The target is AdhR, a bacterial HTH-type transcriptional regulator.

Target sequence: MQISDFARQTGLSADTLRYYERIGLMQPPLRDAGGRRVYQARDLDWARFLIRLRQTGMPIAEMQRYARLRAQGDATAAARRDLLVDHRDGLRRRLTDLTECLSLMDQKIATYQAMISSGKDAADDTGQS

Starting binder sequence: SKEKQKKYEKVVALINKIKNIIENYPLKGITDELKKEAIQLMDLIVEFLEDILENPEESSDESFDQNYQFIMQDLNQILDILESAIQ

Co-folded model of the target and the binder:
């Protein structure tokens, strides 16, 4: 598919795709007889994965390192797995922290609801707030 | 455009701040390779933005804003890592 169709399917602008190529996140695509970029289904899968890595906060240096390893082929599979394991573990820690924050918010909300229902002062809580 | 030029200047200012830290502070756990990679990325970012400013019709405001947000995210991540590493 041409760059315009690829951009539409990934949600990345054509400029962003050229930028990704320039900084090594994407390999140069194949060219047709007119010299135009031609993207394949595997390129679409890769671009969507890069979007997820970025959305989940993978540092740009790690994304570049992952892309370089991927370009080297199957021999780097273990190194690529290790990068994803580290990223996943970071995501799990953030999820745990957010879950604890949500629990605290629930406790605060319950305290204020009890105060409204009974007329108690919010500062009266036995240190649970 | 005037908005694209203003955003470009913000990117350059952030890049200069990062380069100053790399050049002038002892950085625990930051290898020479990581410093080189960061400088290389920042040079590519400047070239990319300057190319857009020379041909602004080739980049919509929405497309430019998307790239600007990605660039600022990447640079702020680098800055955070470096600032945490200052001895």
């Amino acid at each position: 598919m041409q760059i315009s169709d690829f951009a539409r399917q990934t949600g990345l602008s054509a400029d962003t795709l050229r930028y990704y190529e320039r900084i090594g996140l994407m390999q140069p695509p194949l060219r047709d007889a007119g010299g135009r970029r031609v993207y394949q289904a595997r390129d679409l899968d890769w671009a969507r994965f890069l979007i997820r890595l970025r959305q989940t906060g993978m540092p740009i240096a790690e994304m570049q390192r992952y892309a370089r390893l991927r370009a080297q082929g199957d021999a780097t599979a273990a190194a690529r797995r290790d990068l994803l394991v580290d990223h996943r573990d970071g995501l799990r820690r953030r999820l745990t922290d957010l879950t604890e924050c949500l629990s605290l918010m629930d406790q605060k909300i319950a305290t204020y609801q009890a105060m409204i229902s009974s007329g108690k002062d919010a500062a009266d809580d036995t240190g649970q707030s | 455009s005037k908005e694209k030029q203003k955003k470009y200047e913000k990117v350059v200012a952030l890049i200069n701040k990062i380069k100053n830290i790399i050049e002038n502070y002892p950085l625990k756990g930051i290898t020479d390779e990581l410093k080189k990679e960061a400088i290389q990325l920042m040079d590519l970012i400047v070239e990319f933005l300057e190319d857009i400013l020379e041909n602004p019709e080739e980049s919509s405001d929405e497309s430019f804003d998307q790239n600007y947000q990605f660039i600022m995210q990447d640079l702020n991540q680098i800055l955070d890592i470096l600032e945490s590493a200052i001895q």

All structures and binding effects described here come from computation, not from measurement.

The first trial puts threonine in place of Ile45, which lies in the binder's second helix and rests against the target's Tyr19. Predicted binding is stronger, and the variant becomes the working design. Thr45 forms a hydrogen bond with Tyr19, which suggests that a small polar side chain suits the tyrosine's hydroxyl-bearing ring.

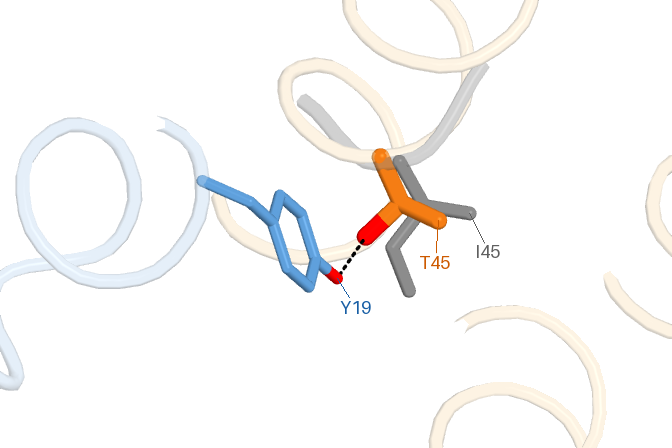
Threonine in place of Ile45 beside Tyr19, with the old side chain in gray, the new one in orange and target residues in blue. Throughout, dashed lines are the polar contacts of just the one model drawn; the discussion ignores those that don't recur across predictions.

In the binder's third helix, the second trial tries glutamate in place of Gln77, which leans on the target's Pro59. The modelled interface deteriorates, so glutamine stays. Glu77 only grazes the proline, and although the binder's Phe70 and Asp74 gain contacts with the target's Ile60, Asp74 loses its salt bridge to Arg54. A charge may be poorly suited to this nonpolar spot.

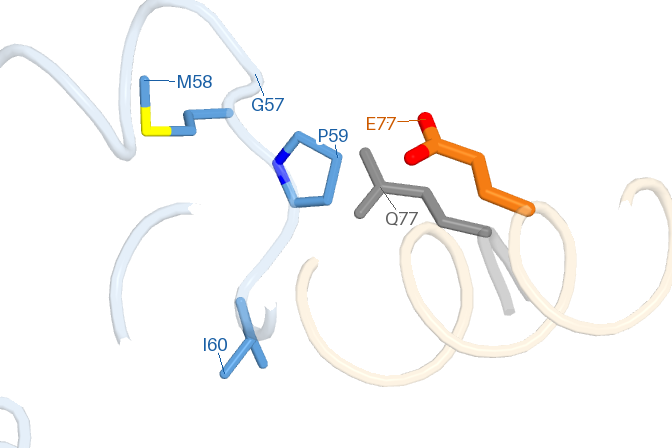
Glutamate in place of Gln77, with target residues Gly57, Met58, Pro59 and Ile60.

The third trial has valine in place of Ile52, a second-helix residue that just brushes the target's Asp15. Predicted affinity is about the same, and the mutation is left out. Valine is equally peripheral, so the missing carbon probably contributed little.

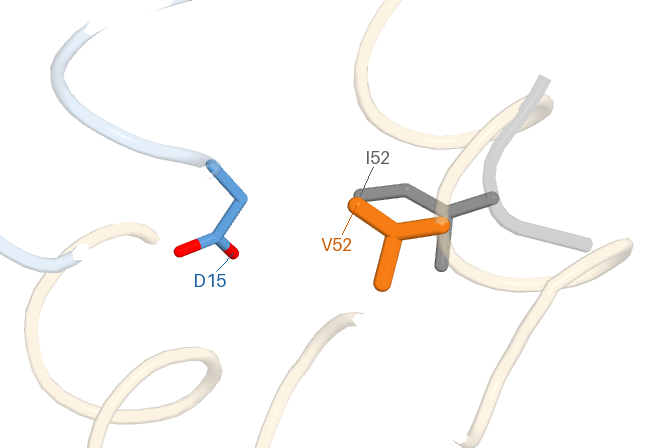
Valine in place of Ile52, near the target's Asp15.

The fourth trial combines glutamine in place of Leu44, which lies against the target's Arg22 and Ile23, with histidine in place of Phe70, which lies against its Arg54. The modelled interface improves, and both mutations enter the working design. Gln44 keeps the leucine's contacts and adds a hydrogen bond to the backbone of Arg22, while His70 stays against Arg54. This trial alone cannot apportion the gain.

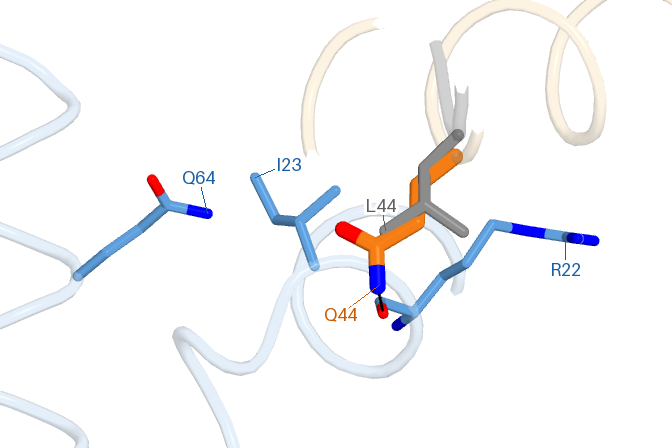
Glutamine in place of Leu44, with target residues Arg22, Ile23 and Gln64.

The fifth trial puts glutamine in place of Glu33, a second-helix residue with no lasting hold on the target. Predicted binding hardly changes, and glutamate is retained. Gln33 makes no steady contact either, so the charge here seems to matter little.

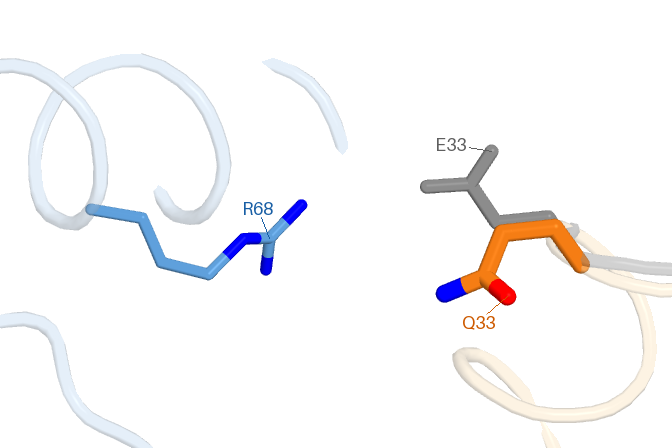
Glutamine in place of Glu33, with the target's Arg68.

Two third-helix mutations make up the sixth trial: tyrosine in place of Ile71 and glutamate in place of Asp74. The isoleucine contacts the target's Tyr19, and the aspartate forms a salt bridge with Arg54 while touching Ile60. Predicted affinity is far lower, and neither is kept. No reliable binding arrangement emerges. Both replacements are larger and might crowd the interface, but either could be responsible.

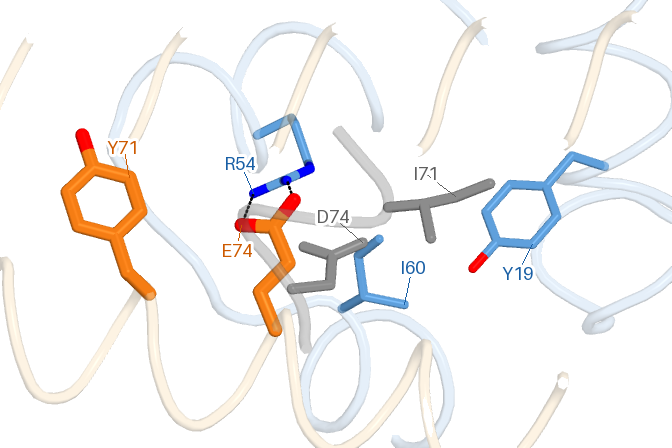
Tyrosine in place of Ile71 and glutamate in place of Asp74, with target residues Tyr19, Arg54 and Ile60.

The seventh trial restores leucine in place of Gln44, which touches the target's Arg22 and Ile23 and hydrogen-bonds to the arginine's backbone. The modelled interface is about as good as before, and Gln44 remains. Leucine contacts both residues without the hydrogen bond. That bond therefore looks dispensable, and His70 is the likelier source of the fourth trial's gain.

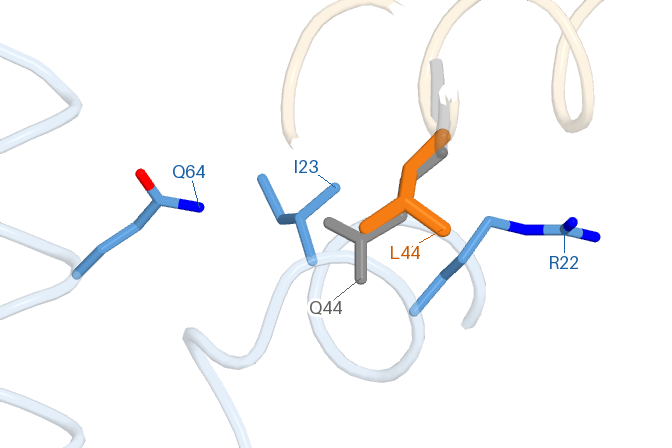
Leucine in place of Gln44, with target residues Arg22, Ile23 and Gln64.

The eighth trial puts leucine in place of Phe48, whose ring reaches from the second helix to the target's Asp15, Tyr19 and Arg22. Predicted binding is much weaker, so phenylalanine stays. The variant cannot be placed on the target with confidence. In this version of the binder, the ring's broad surface may be needed to settle the complex.

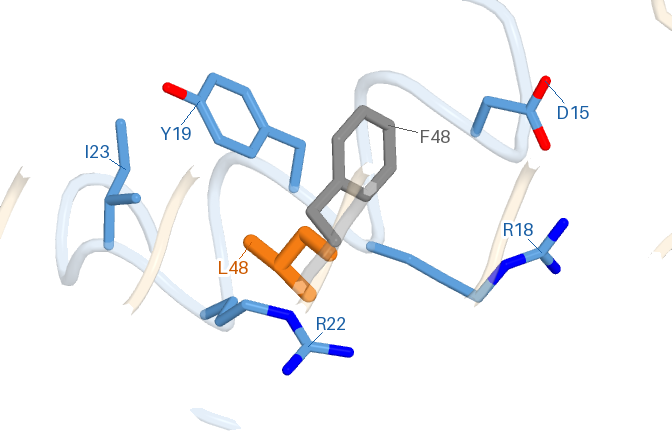
Leucine in place of Phe48, with the variant laid onto the earlier pose beside target residues Asp15, Arg18, Tyr19, Arg22 and Ile23.

The ninth trial pairs alanine in place of Ser59 with tyrosine in place of Asn67. The serine, in a binder loop, hydrogen-bonds to the target's Asp15, while the asparagine, in the third helix, touches and hydrogen-bonds to Thr16. The modelled interface deteriorates sharply, and both mutations are dropped. The binder adopts a different pose, with Tyr67 against the target's Tyr112 and Ile116 and hydrogen-bonded to Asp121, which Ala59 skims. The lost serine hydroxyl, the bulky tyrosine or both could have dislodged it.

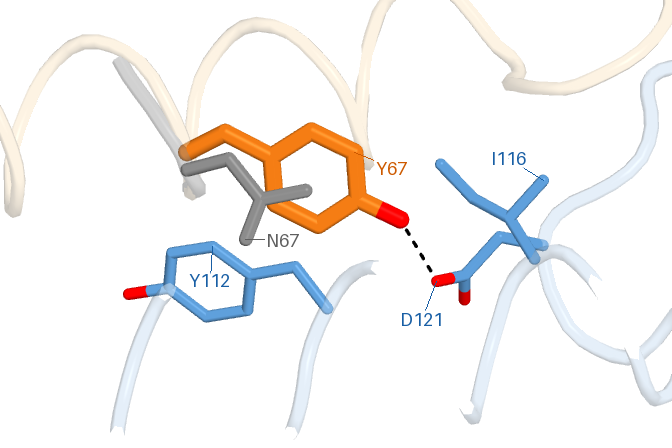
Tyrosine in place of Asn67, with the old binder laid onto the new pose beside target residues Tyr112, Ile116 and Asp121.

In the tenth trial, alanine goes in place of Asn67, removing the amide that meets the target's Thr16. Predicted affinity is higher, and Ala67 joins the working design. It sits against Asp15 and Thr16 and hydrogen-bonds to the threonine through its own backbone. The binder's Ser63 gains backbone-mediated hydrogen bonds with the target's Ser13 and Asp15, and Phe48 reaches Arg18. A smaller side chain probably lets the helix nestle closer, outweighing the loss of Gln44's packing with Arg22 and Thr45's hydrogen bond to Tyr19.

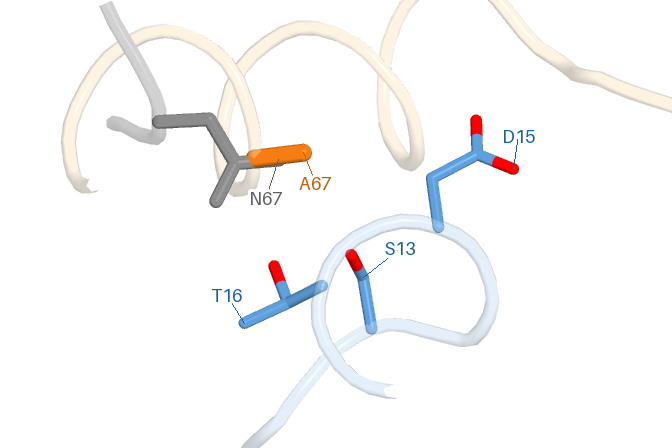
Alanine in place of Asn67, with target residues Ser13, Asp15 and Thr16.

The eleventh trial joins aspartate in place of Asn20, a first-helix residue with no steady target contact, to leucine in place of Phe48, which now touches the target's Asp15, Arg18, Tyr19 and Arg22. Predicted binding is essentially unchanged, and neither is adopted. Asp20 stays clear of the interface, and Leu48 keeps all of the ring's partners except Asp15. The binder's Ile52 picks up Asp15, Gln44 regains Arg22 and His70 meets Tyr19, which may compensate.

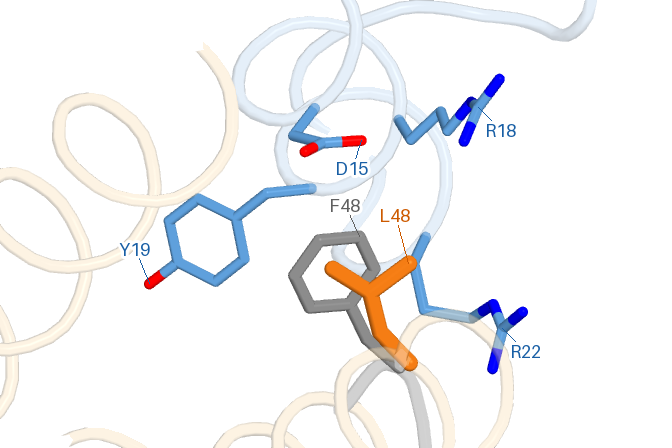
Leucine in place of Phe48, with target residues Asp15, Arg18, Tyr19 and Arg22.

The twelfth trial tests leucine in place of Phe48 by itself, against the same four target residues. The modelled interface holds level, and the working design keeps phenylalanine. Leu48 again gives up only Asp15, while the binder's Leu41, Gln44 and Ile52 gain contacts with Tyr19, Arg22 and Asp15, respectively. This variant differs from that of the eighth trial only by Ala67, so the better fit there appears to make the ring expendable. The cost of a mutation can depend on the rest of the interface.

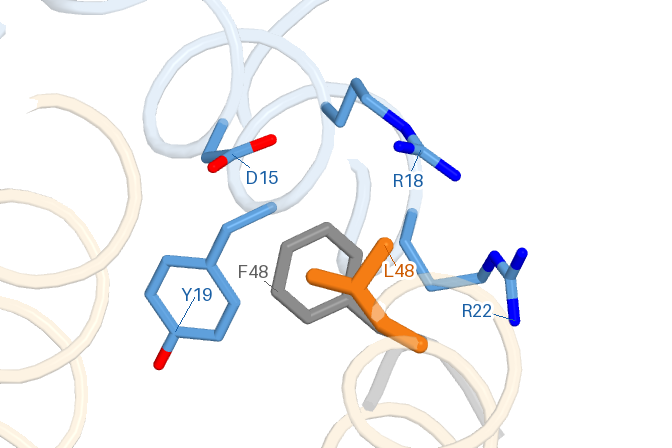
Leucine in place of Phe48 as a single mutation, beside the target's Asp15, Arg18, Tyr19 and Arg22.

The thirteenth trial puts glutamate in place of Gln73, a third-helix residue lying along the target's Arg54. Predicted affinity stays much the same, so Gln73 is retained. Glu73 forms a salt bridge with the arginine, and the backbone of the binder's His70 hydrogen-bonds to it too. Since Asp74 already pairs with Arg54, a second acid may add little.

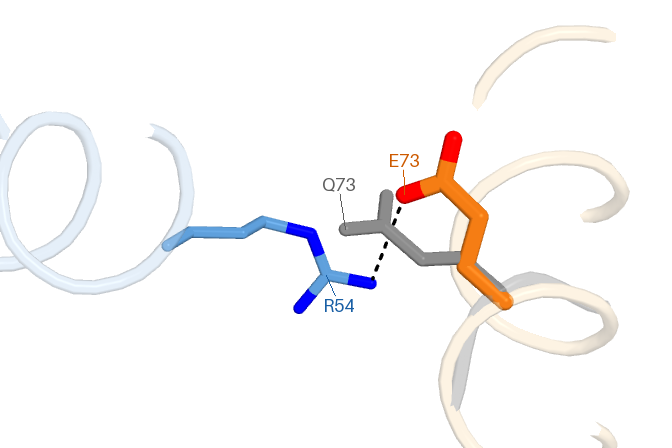
Glutamate in place of Gln73, beside the target's Arg54.

The fourteenth trial has valine in place of His70 and methionine in place of Ile71. By now the histidine touches the target's Thr16, Tyr20 and Arg54 and hydrogen-bonds to Tyr20, while the isoleucine rests on Tyr19. Predicted binding shows no clear change, and the pair is set aside. Both new residues lie against Tyr19, and the binder's Thr45 recovers its hydrogen bond to it. Meanwhile, its Glu47 loses a salt bridge to Arg22 and its Asp74 a hydrogen bond to Tyr19. The contacts do not readily explain why so many losses cost so little.

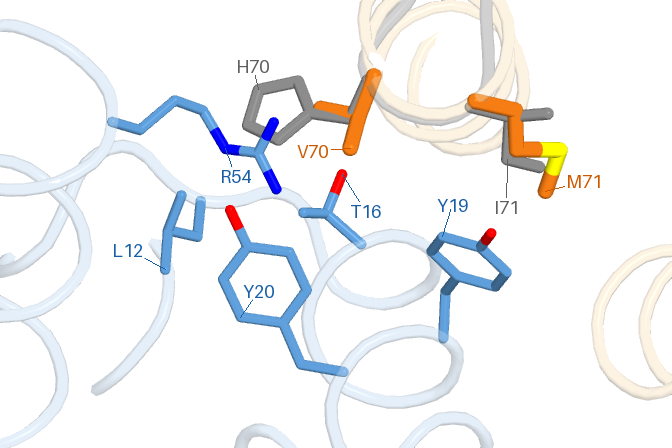
Valine in place of His70 and methionine in place of Ile71, with target residues Leu12, Thr16, Tyr19, Tyr20 and Arg54.

The fifteenth trial tries methionine in place of Leu41, which meets the target's Ile23 and Ile60 from the second helix. The modelled interface is comparable, and leucine stays. Met41 keeps Ile23 but trades Ile60 for Gln64, while the binder's Gln44 regains Arg22 and His70 loses its packing against Tyr20. Either hydrophobic side chain seems adequate here.

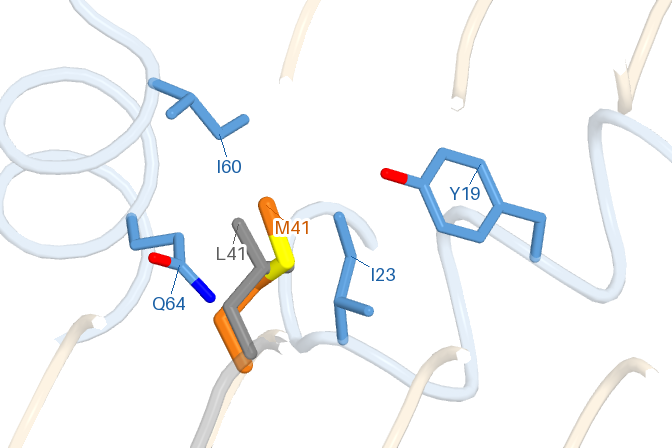
Methionine in place of Leu41, with target residues Tyr19, Ile23, Ile60 and Gln64.

The sixteenth trial reverses a charge with lysine in place of Asp65, a third-helix residue that does not consistently touch the target. Predicted affinity barely moves, and the mutation is not carried forward. Lys65 finds no partner either, which probably explains the indifference.

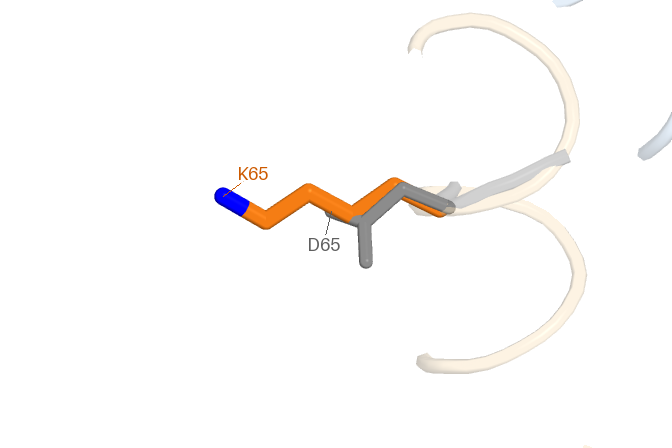
Lysine in place of Asp65, with no target residue close enough to be drawn.

The seventeenth trial alters the binder's loop, with methionine in place of Glu58, which grazes the target's Arg18, and alanine in place of Ser59, which hydrogen-bonds to Asp15. Predicted binding is far weaker, and both are discarded. The model finds no dependable pose. Both variants carrying Ala59 fare badly, hinting that the serine's hydrogen bond matters, although that mutation is never tested alone.

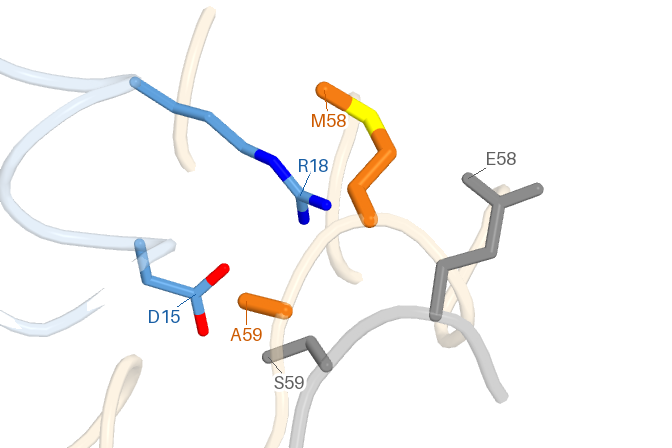
Methionine in place of Glu58 and alanine in place of Ser59, with the variant laid onto the earlier pose beside the target's Asp15 and Arg18.

The best design overall is that of the tenth trial, carrying Gln44, Thr45, Ala67 and His70. Its interface is modelled with confidence, and its predicted binding is far stronger than that of the starting binder.

Final binder sequence: SKEKQKKYEKVVALINKIKNIIENYPLKGITDELKKEAIQLMDQTVEFLEDILENPEESSDESFDQAYQHIMQDLNQILDILESAIQ

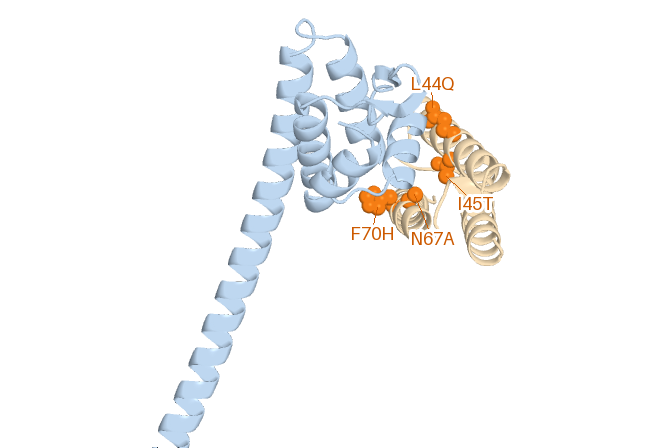
The final complex, with the target in pale blue, the binder in pale orange and the side chains that differ from the start as orange spheres.

Against AdhR, the predictions favor a close fit around the target's Ser13, Asp15 and Thr16: a small residue at binder position 67, flanked by hydrogen bonds from Ser59, Ser63 and Gln66. Around the target's Tyr19, they favor threonine over isoleucine at position 45 and hydrophobic side chains at 48 and 71. Phenylalanine is the safer choice at 48, since leucine matches it only with Ala67 present. Histidine at 70 suits the surface formed by the target's Thr16, Tyr20 and Arg54, though valine is tolerated alongside Met71. Leucine or methionine at 41 and glutamine or leucine at 44 cover the target's Ile23.

The modelled interface also pairs binder acids with target arginines: Glu37 with Arg68, Glu47 and Asp51 with Arg22, and Asp74 with Arg54. Another acid at 73 brings no predicted gain, and position 77, next to the target's Pro59, is better left as neutral glutamine. The predictions argue against enlarging positions 71 and 74 together and counsel caution with bulk at 67 or removal of the Ser59 hydroxyl, though these were tried only in pairs. The changes tried at 20, 33, 52 and 65 have little predicted effect.